Q: The target is BgtE-20051 from Blumeria graminis. Its sequence: MKFIHFTKATTILSLFTSLCATQAVNDGYAMFNCHGVIFYSESVFASAAKAHSLTLGQVNHYPIEIISSTFSGQSPHRLFPMVLDTEVYQGGPLSYFFVVVDRNGREQGLVFNTQNGYQPCQLIL

The starting binder: QFDKGTISLRADLSDEDDIEIELSMDVDEDISDEVIEKAIELLKEELKERIAKKNGKSFLYQKQKKLDGYDAYLTIIYDKDKDIMLASLLLVN

Predicted starting complex, target first:
């Protein structure tokens, strides 16, 4: 390695969107980009199924029920924690990411828990 | 209090003798320069390890870490067709 150039870029989101979109097309999987953290649709659907089937609070106080007009699908909705690998949350330390399901168990995307409330993650097809 | 910051290194590996690394940041004002410098050093170390271990296949590697009281989410993406590796760290508190 003879030299390294450091340059200042203005937009992190465009870097992730470009690389993630290419990887999604190559793998044939939809993905979510949660501020640079990536979740495959297979993991999201498995977590959504658990969020719908579990009793409220059954796993370390989750799923939780929310009433919101801002999520797609039919209220009330449930939130359930996401984990980084292909497993479904079983308890233990929480992530900042949650799957959203409607009352019919339909997955409605991922959200990132912030001080300004739950912010949506970007779906990448 | 919840803070958000994202710091990324993008490495173009197409020329082994001239690796160009682009730094990108989108960090809240509350994140100190000391934390940012530590994050960049962490990203450099992880990027170096993954470059040394690449095997011609695209990959996604993610890991949760701690950095000075922040939860840190490390994401590394390698695109074999572009020969580009992106290492990103999301800081939350």
């Amino acid at each position: 390695m003879k030299f390294i150039h450091f340059t200042k870029a203005t937009t992190i989101l465009s870097l992730f969107t470009s690389l993630c979109a290419t990887q999604a097309v190559n793998d044939g999987y939809a993905m979510f980009n949660c501020h640079g953290v990536i979740f495959y649709s297979e993991s999201v659907f498995a977590s959504a199924a658990k969020a719908h089937s579990l009793t409220l609070g059954q796993v370390n106080h989750y799923p939780i029920e929310i009433i919101s007009s801002t999520f797609s699908g039919q209220s009330p909705h449930r939130l359930f924690p996401m984990v980084l690998d292909t497993e479904v949350y079983q308890g233990g330390p929480l992530s900042y990411f949650f799957v959203v399901v409607d009352r019919n168990g339909r997955e409605q995307g991922l959200v990132f828990n912030t001080q300004n409330g739950y912010q949506p993650c970007q779906l990448i097809l | 209090q919840f803070d958000k910051g994202t710091i990324s290194l993008r490495a173009d590996l197409s020329d082994e003798d001239d690796i160009e690394i682009e730094l990108s940041m989108d960090v809240d004002e509350d994140i100190s320069d000391e934390v940012i410098e530590k994050a960049i050093e962490l990203l450099k170390e992880e990027l170096k390890e993954r470059i040394a271990k690449k095997n011609g296949k695209s990959f996604l590697y993610q890991k949760q870490k701690k950095l000075d009281g922040y939860d840190a989410y490390l994401t590394i993406i390698y695109d074999k067709d572009k020969d580009i590796m992106l290492a990103s760290l999301l800081l939350v508190n």

A: All structures here, and all judgments of whether binding rises, falls or holds, are computed rather than measured.

Q: The first trial mutates the binder with Y73E and L90H. Y73, on strand 4, packs against target V37, L84, Y96 and F97; L90, on strand 5, against target H35 and V37. With only these differences, would binding stay the same?

A: No, it is predicted to fall sharply, and the complex cannot be modelled reliably. Charged and polar side chains probably suit this largely nonpolar patch poorly.

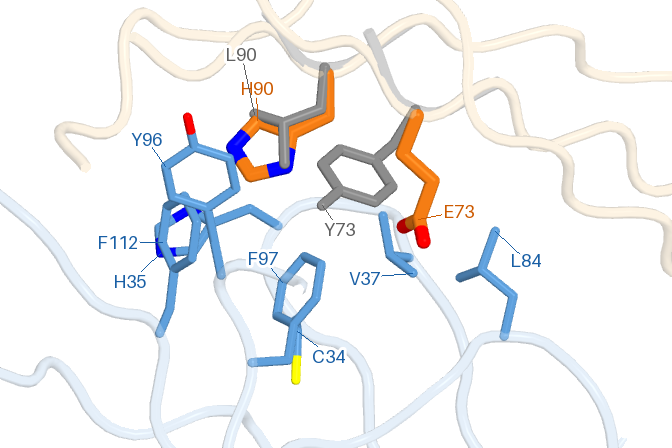
Y73E and L90H overlaid on the earlier pose near target V37 and Y96, with old side chains gray, new ones orange and target residues blue. Here and below, any dashes link polar atoms that lie close in one sampled model; only those that persist from model to model count as bonds in the text.

Q: On strand 2, E22 grazes target H5; on strand 5, L86 rests on target L15, F16 and L19. Are E22G and L86K harmful or helpful to the complex?

A: Harmful, as modelled. The binder shifts, G22 only brushes target F3, K86 finds no stable partner, and binder I77 leaves target F16. Lysine likely fits badly against that greasy helix, though glycine may also weaken the strand.

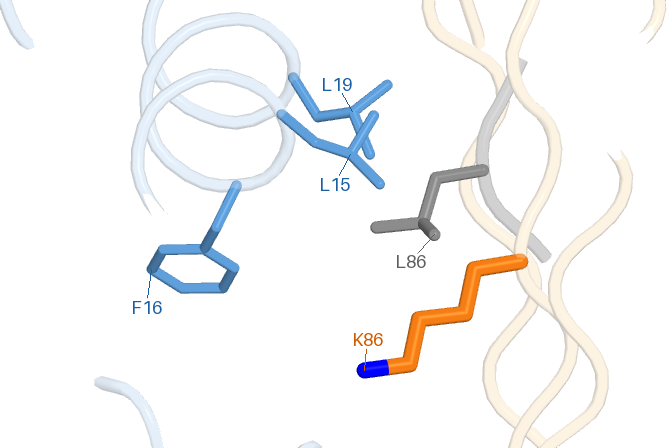
L86K beside target L15, F16 and L19.

Q: Q62, on strand 3, packs against target I38 and hydrogen-bonds to its backbone. D79, on strand 4, skims target L19 and T22. Choose a label for Q62L with D79R: beneficial, detrimental or neutral.

A: Strongly detrimental in the prediction, with no dependable pose. Leucine cannot make glutamine's hydrogen bond, although the bulky arginine could share the blame.

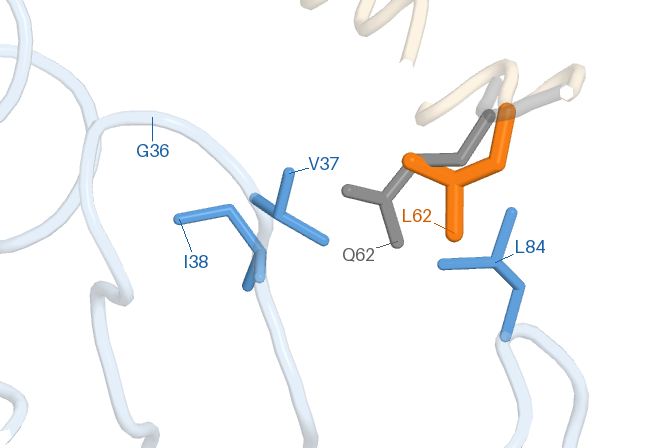
Q62L overlaid on the earlier pose near target V37 and I38.

Q: On strand 4, D71 packs against and hydrogen-bonds to target Y96, while T75 bonds to the backbone of target G36. Are D71V and T75H harmful or helpful?

A: Very harmful, apparently: the predicted placement becomes uncertain. Valine cannot hydrogen-bond through its side chain, and histidine may be too large to replace threonine.

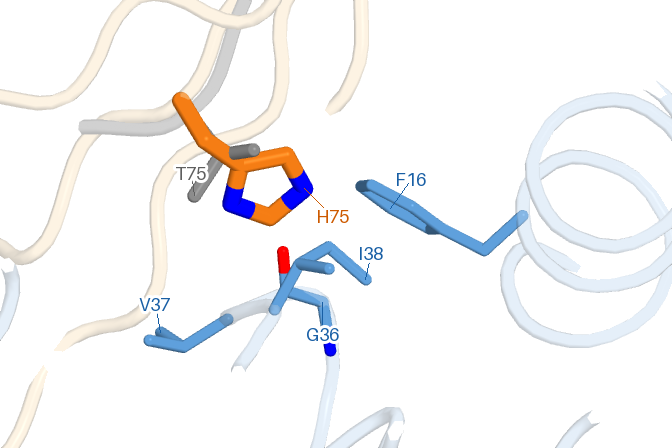
T75H overlaid on the earlier pose near target F16 and G36.

Q: Loop residue F2 lies against target Y96, N113, T114 and Q115, with a backbone hydrogen bond to Q115. If F2Y were made along with Q62M, at the I38 contact, would binding suffer?

A: Yes, predicted binding suffers badly, and no trustworthy pose emerges. Methionine lacks glutamine's amide, which may explain it, but tyrosine's extra hydroxyl could also matter.

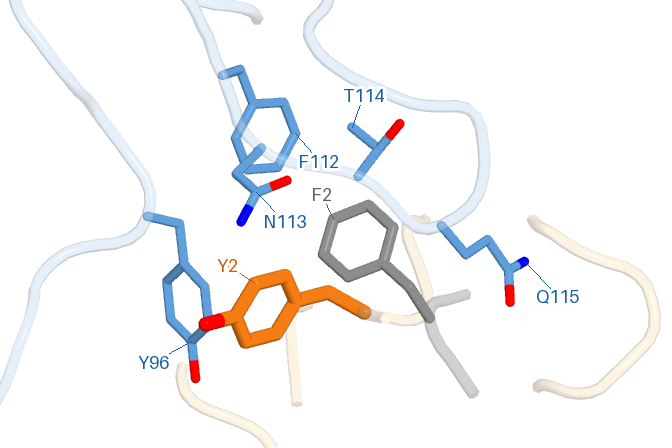
F2Y near target Y96, N113, T114 and Q115.

Q: Loop residue D17 lightly touches target K2, and I77, on strand 4, packs against target F16. With only D17E and I77D, would binding hold?

A: No, it is expected to drop steeply, leaving the arrangement unresolved. D17E is conservative, so a charge beside F16's ring is the likelier cause.

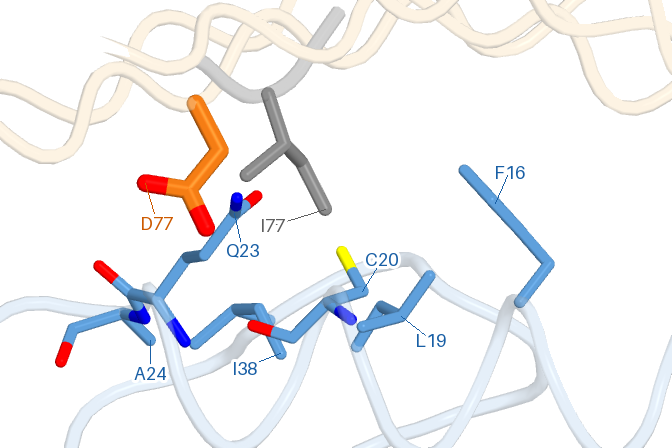
I77D near target F16, L19 and C20.

Q: S24, on strand 2, meets target I12, and L86 covers target L15, F16 and L19. Do S24N and L86I harm or help the complex?

A: Neither; the prediction is roughly neutral. N24 and I86 both pack against target L15. Isoleucine keeps the position nonpolar, which may be enough. The starting design remains the running best.

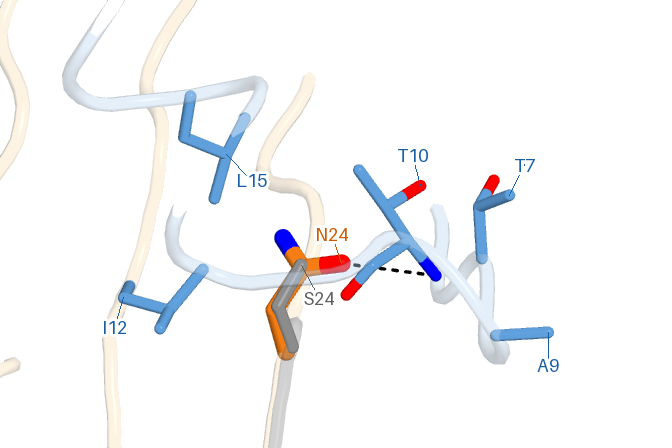
S24N near target I12 and L15.

Q: K4, on strand 1, grazes target H35, and D79 skims target L19 and T22. Are K4M and D79N together beneficial, detrimental or neutral?

A: Beneficial, by a large predicted margin. M4 packs against target H35 and F112. N79 hydrogen-bonds to target T22 and the backbone of L19, and both it and binder I77 reach target V25. Shedding charges probably lets these positions settle closer, though neither mutation can be credited alone. Both enter the running best.

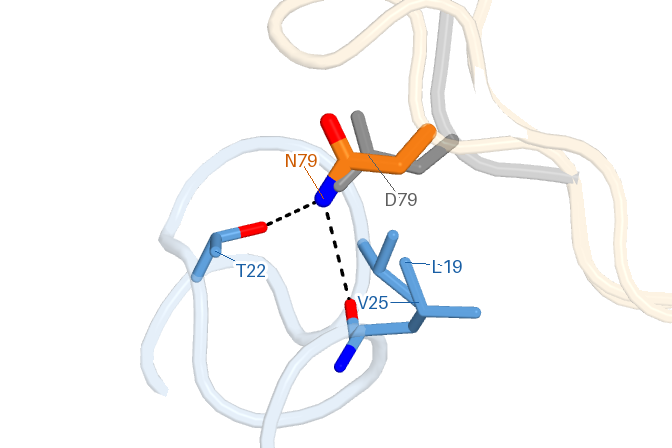
D79N beside target L19, T22 and V25.

Q: K48, on helix 1, has no lasting target contact, while L86 still covers target L15, F16 and L19. Is K48E with L86I harmful or helpful?

A: Neither, apparently, in the model. The pose moves: E48 meets target M1, I86 only brushes target L19, and binder T6, S58 and I77 lose contacts. Those losses do not explain the unchanged result. Neither mutation is kept.

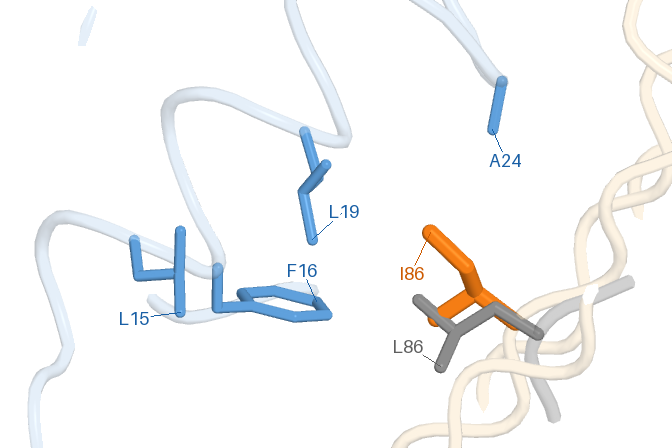
L86I near target L15, F16 and L19.

Q: F2 now packs against target Y96, F112, T114 and Q115. L23, on strand 2, skims target T7, K8 and A9. Would binding suffer with F2T and L23E?

A: Yes, it is predicted to weaken. T2 only grazes target N113 and Q115, and although E23 meets target F6, binder T6, S58 and I77 lose contacts. Threonine is probably too small to replace the ring.

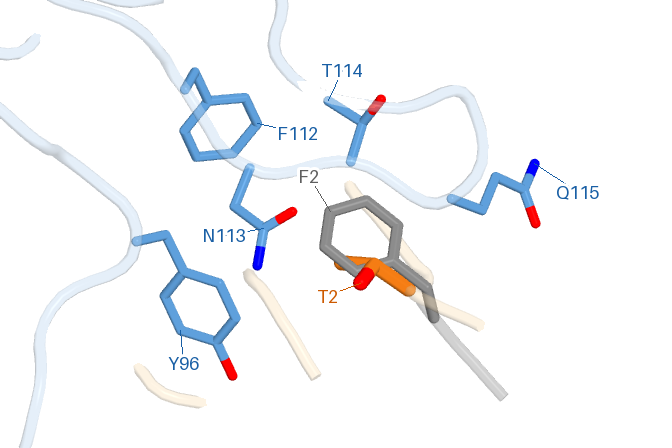
F2T near target Y96, F112, N113 and Q115.

Q: T75 touches target F16 and bonds to the backbone of target G36. V92, on strand 5, packs against target Y96 and F112. With only T75V and V92I, would binding be unchanged?

A: No, computed binding decreases. Both keep their packing partners, but the G36 bond disappears and the binder loses contacts with target A24 and V25. Valine has threonine's shape without its hydroxyl, suggesting that group matters, though V92I may contribute.

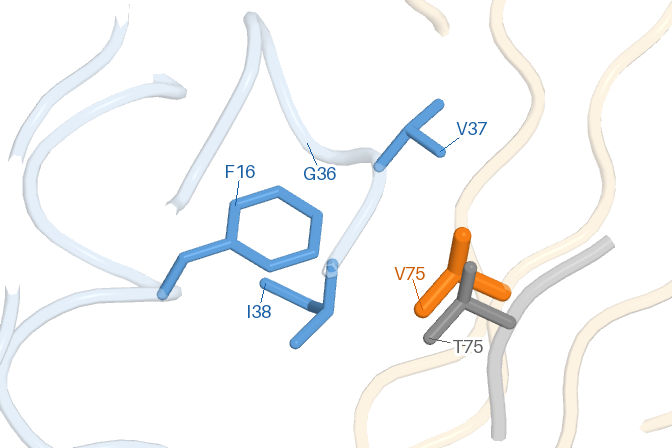
T75V beside target F16 and G36.

Q: On strand 1, S8 lightly touches target I12, L15 and F16, and R10 grazes target L15. Are S8T and R10L harmful or helpful to the complex?

A: Helpful, the prediction says. T8 packs against target I12, and L10 against I12 and L15; added nonpolar surface likely suits this helix. Binder E20 meets target I4, while binder I21 packs against target F3 and pairs backbones with target K2. Although binder T6, S58 and L60 each lose a contact, both mutations join the running best.

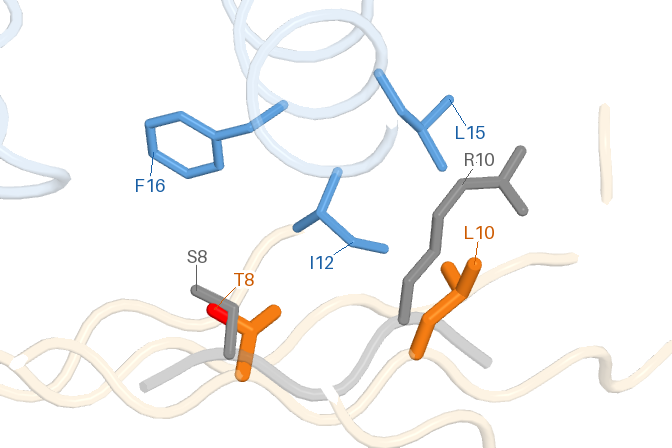
R10L and S8T beside target I12, L15 and F16.

Q: E22 now has no stable target partner, and D71 still bonds to target Y96. Which label fits E22V with D71V: beneficial, detrimental or neutral?

A: Detrimental, as computed. V22 meets target T7, and binder K48 loses a contact with target M1. V71 packs against Y96 without the hydrogen bond, a plausible cost in both trials containing D71V.

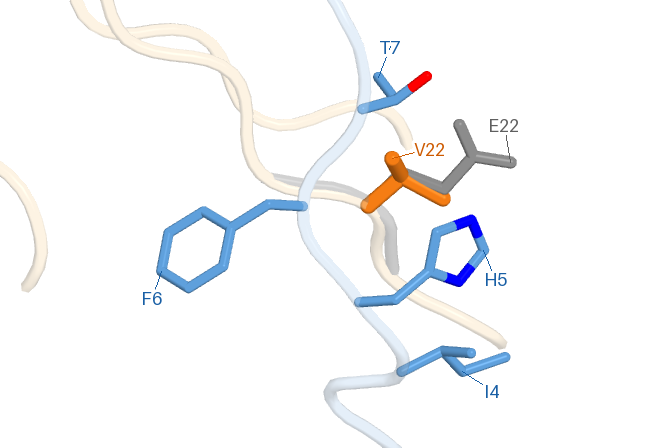
E22V near target H5, F6 and T7.

Q: Loop residue S58 skims target Q23 and N26. Is S58T harmful or helpful when paired with E22P, at that partnerless position?

A: Harmful, apparently, in the prediction. P22 gains no partner, T58 only brushes target Q23, and binder L60 leaves target M31. The contacts explain little; proline may distort strand 2.

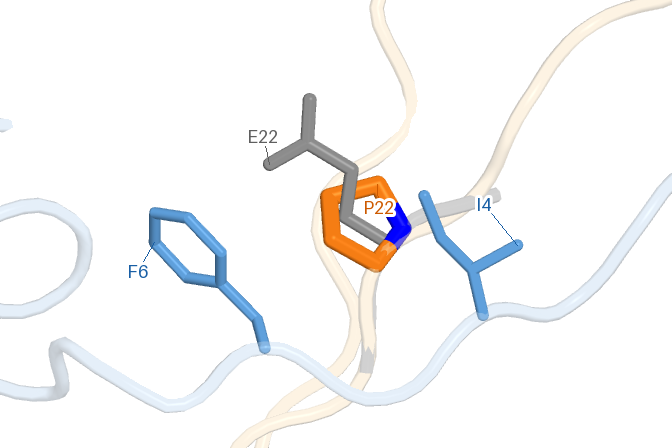
E22P near target I4 and F6.

Q: E20, on strand 2, rests on target I4, and L90 on target H35 and V37. Would E20Q and L90K make binding suffer?

A: Yes, severely, by prediction, with no reliable docking. As with histidine earlier, a polar replacement for L90 probably disrupts nonpolar packing, though neither was tried alone.

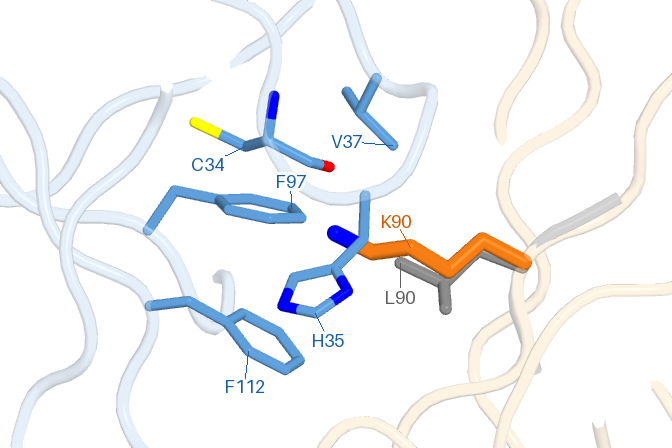
L90K overlaid on the earlier pose near target H35 and V37.

Q: E20 touches target I4, and I77 now packs against target F16, L19 and C20. With only E20K and I77L, would binding stay level?

A: No, it is expected to decline. K20 just grazes target H5, and L77 trades target F16 for Q23. Despite new contacts elsewhere, binder I21 loses its backbone bonds to target K2 and I4. That broken pairing may be the main cost.

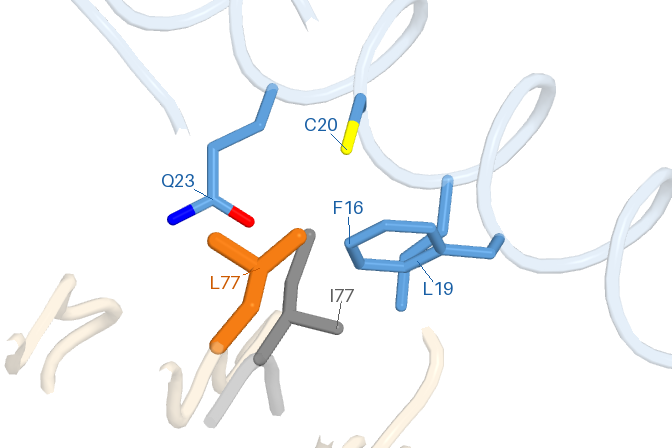
I77L near target F16, L19, C20 and Q23.

Q: Q62 bonds to target I38's backbone and touches I38 and L84. Binder I84, on strand 5, packs against target L15 and L19. Do Q62F and I84K harm or help the complex?

A: They do great predicted harm, and the binder has no convincing placement. Losing the amide and putting a charge against leucines could each be responsible.

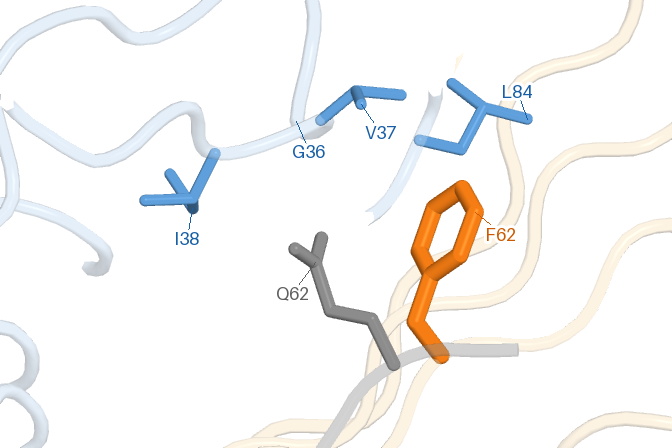
Q62F overlaid on the earlier pose near target I38 and L84.

Q: Which design is best overall?

A: The one carrying K4M, S8T, R10L and D79N, predicted to bind far better than the start, with a confidently modelled interface: QFDMGTITLLADLSDEDDIEIELSMDVDEDISDEVIEKAIELLKEELKERIAKKNGKSFLYQKQKKLDGYDAYLTIIYNKDKDIMLASLLLVN

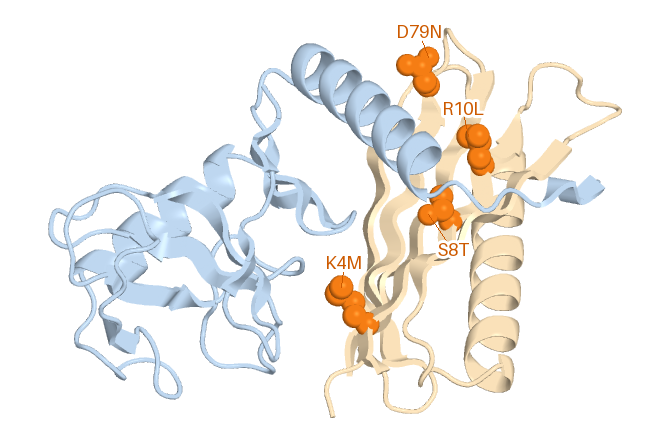
The final complex, target pale blue and binder pale orange, with side chains that differ from the start as orange spheres.

Q: What does this target want from a binder?

A: The predictions favor broad nonpolar packing held by a few hydrogen bonds, though paired mutations leave individual roles inferred.

Against the target helix bearing I12, L15, F16 and L19, they favor nonpolar binder residues L10, I77, I84 and L86, with uncharged T8 and N79; isoleucine seems tolerable at 86. Around target H35, V37, Y96 and F112, they favor aromatic F2 and Y73 alongside nonpolar M4, L90 and V92.

Binder Q62, T75 and D71 appear to need their polar groups, which bond to the backbones of target I38 and G36 and to target Y96, respectively. Backbone pairing between binder I21 and target K2 and I4 also looks worth preserving.

The predictions argue against charges in the nonpolar patches, removing those hydrogen-bonding groups, shrinking binder F2, and putting glycine or proline in strand 2.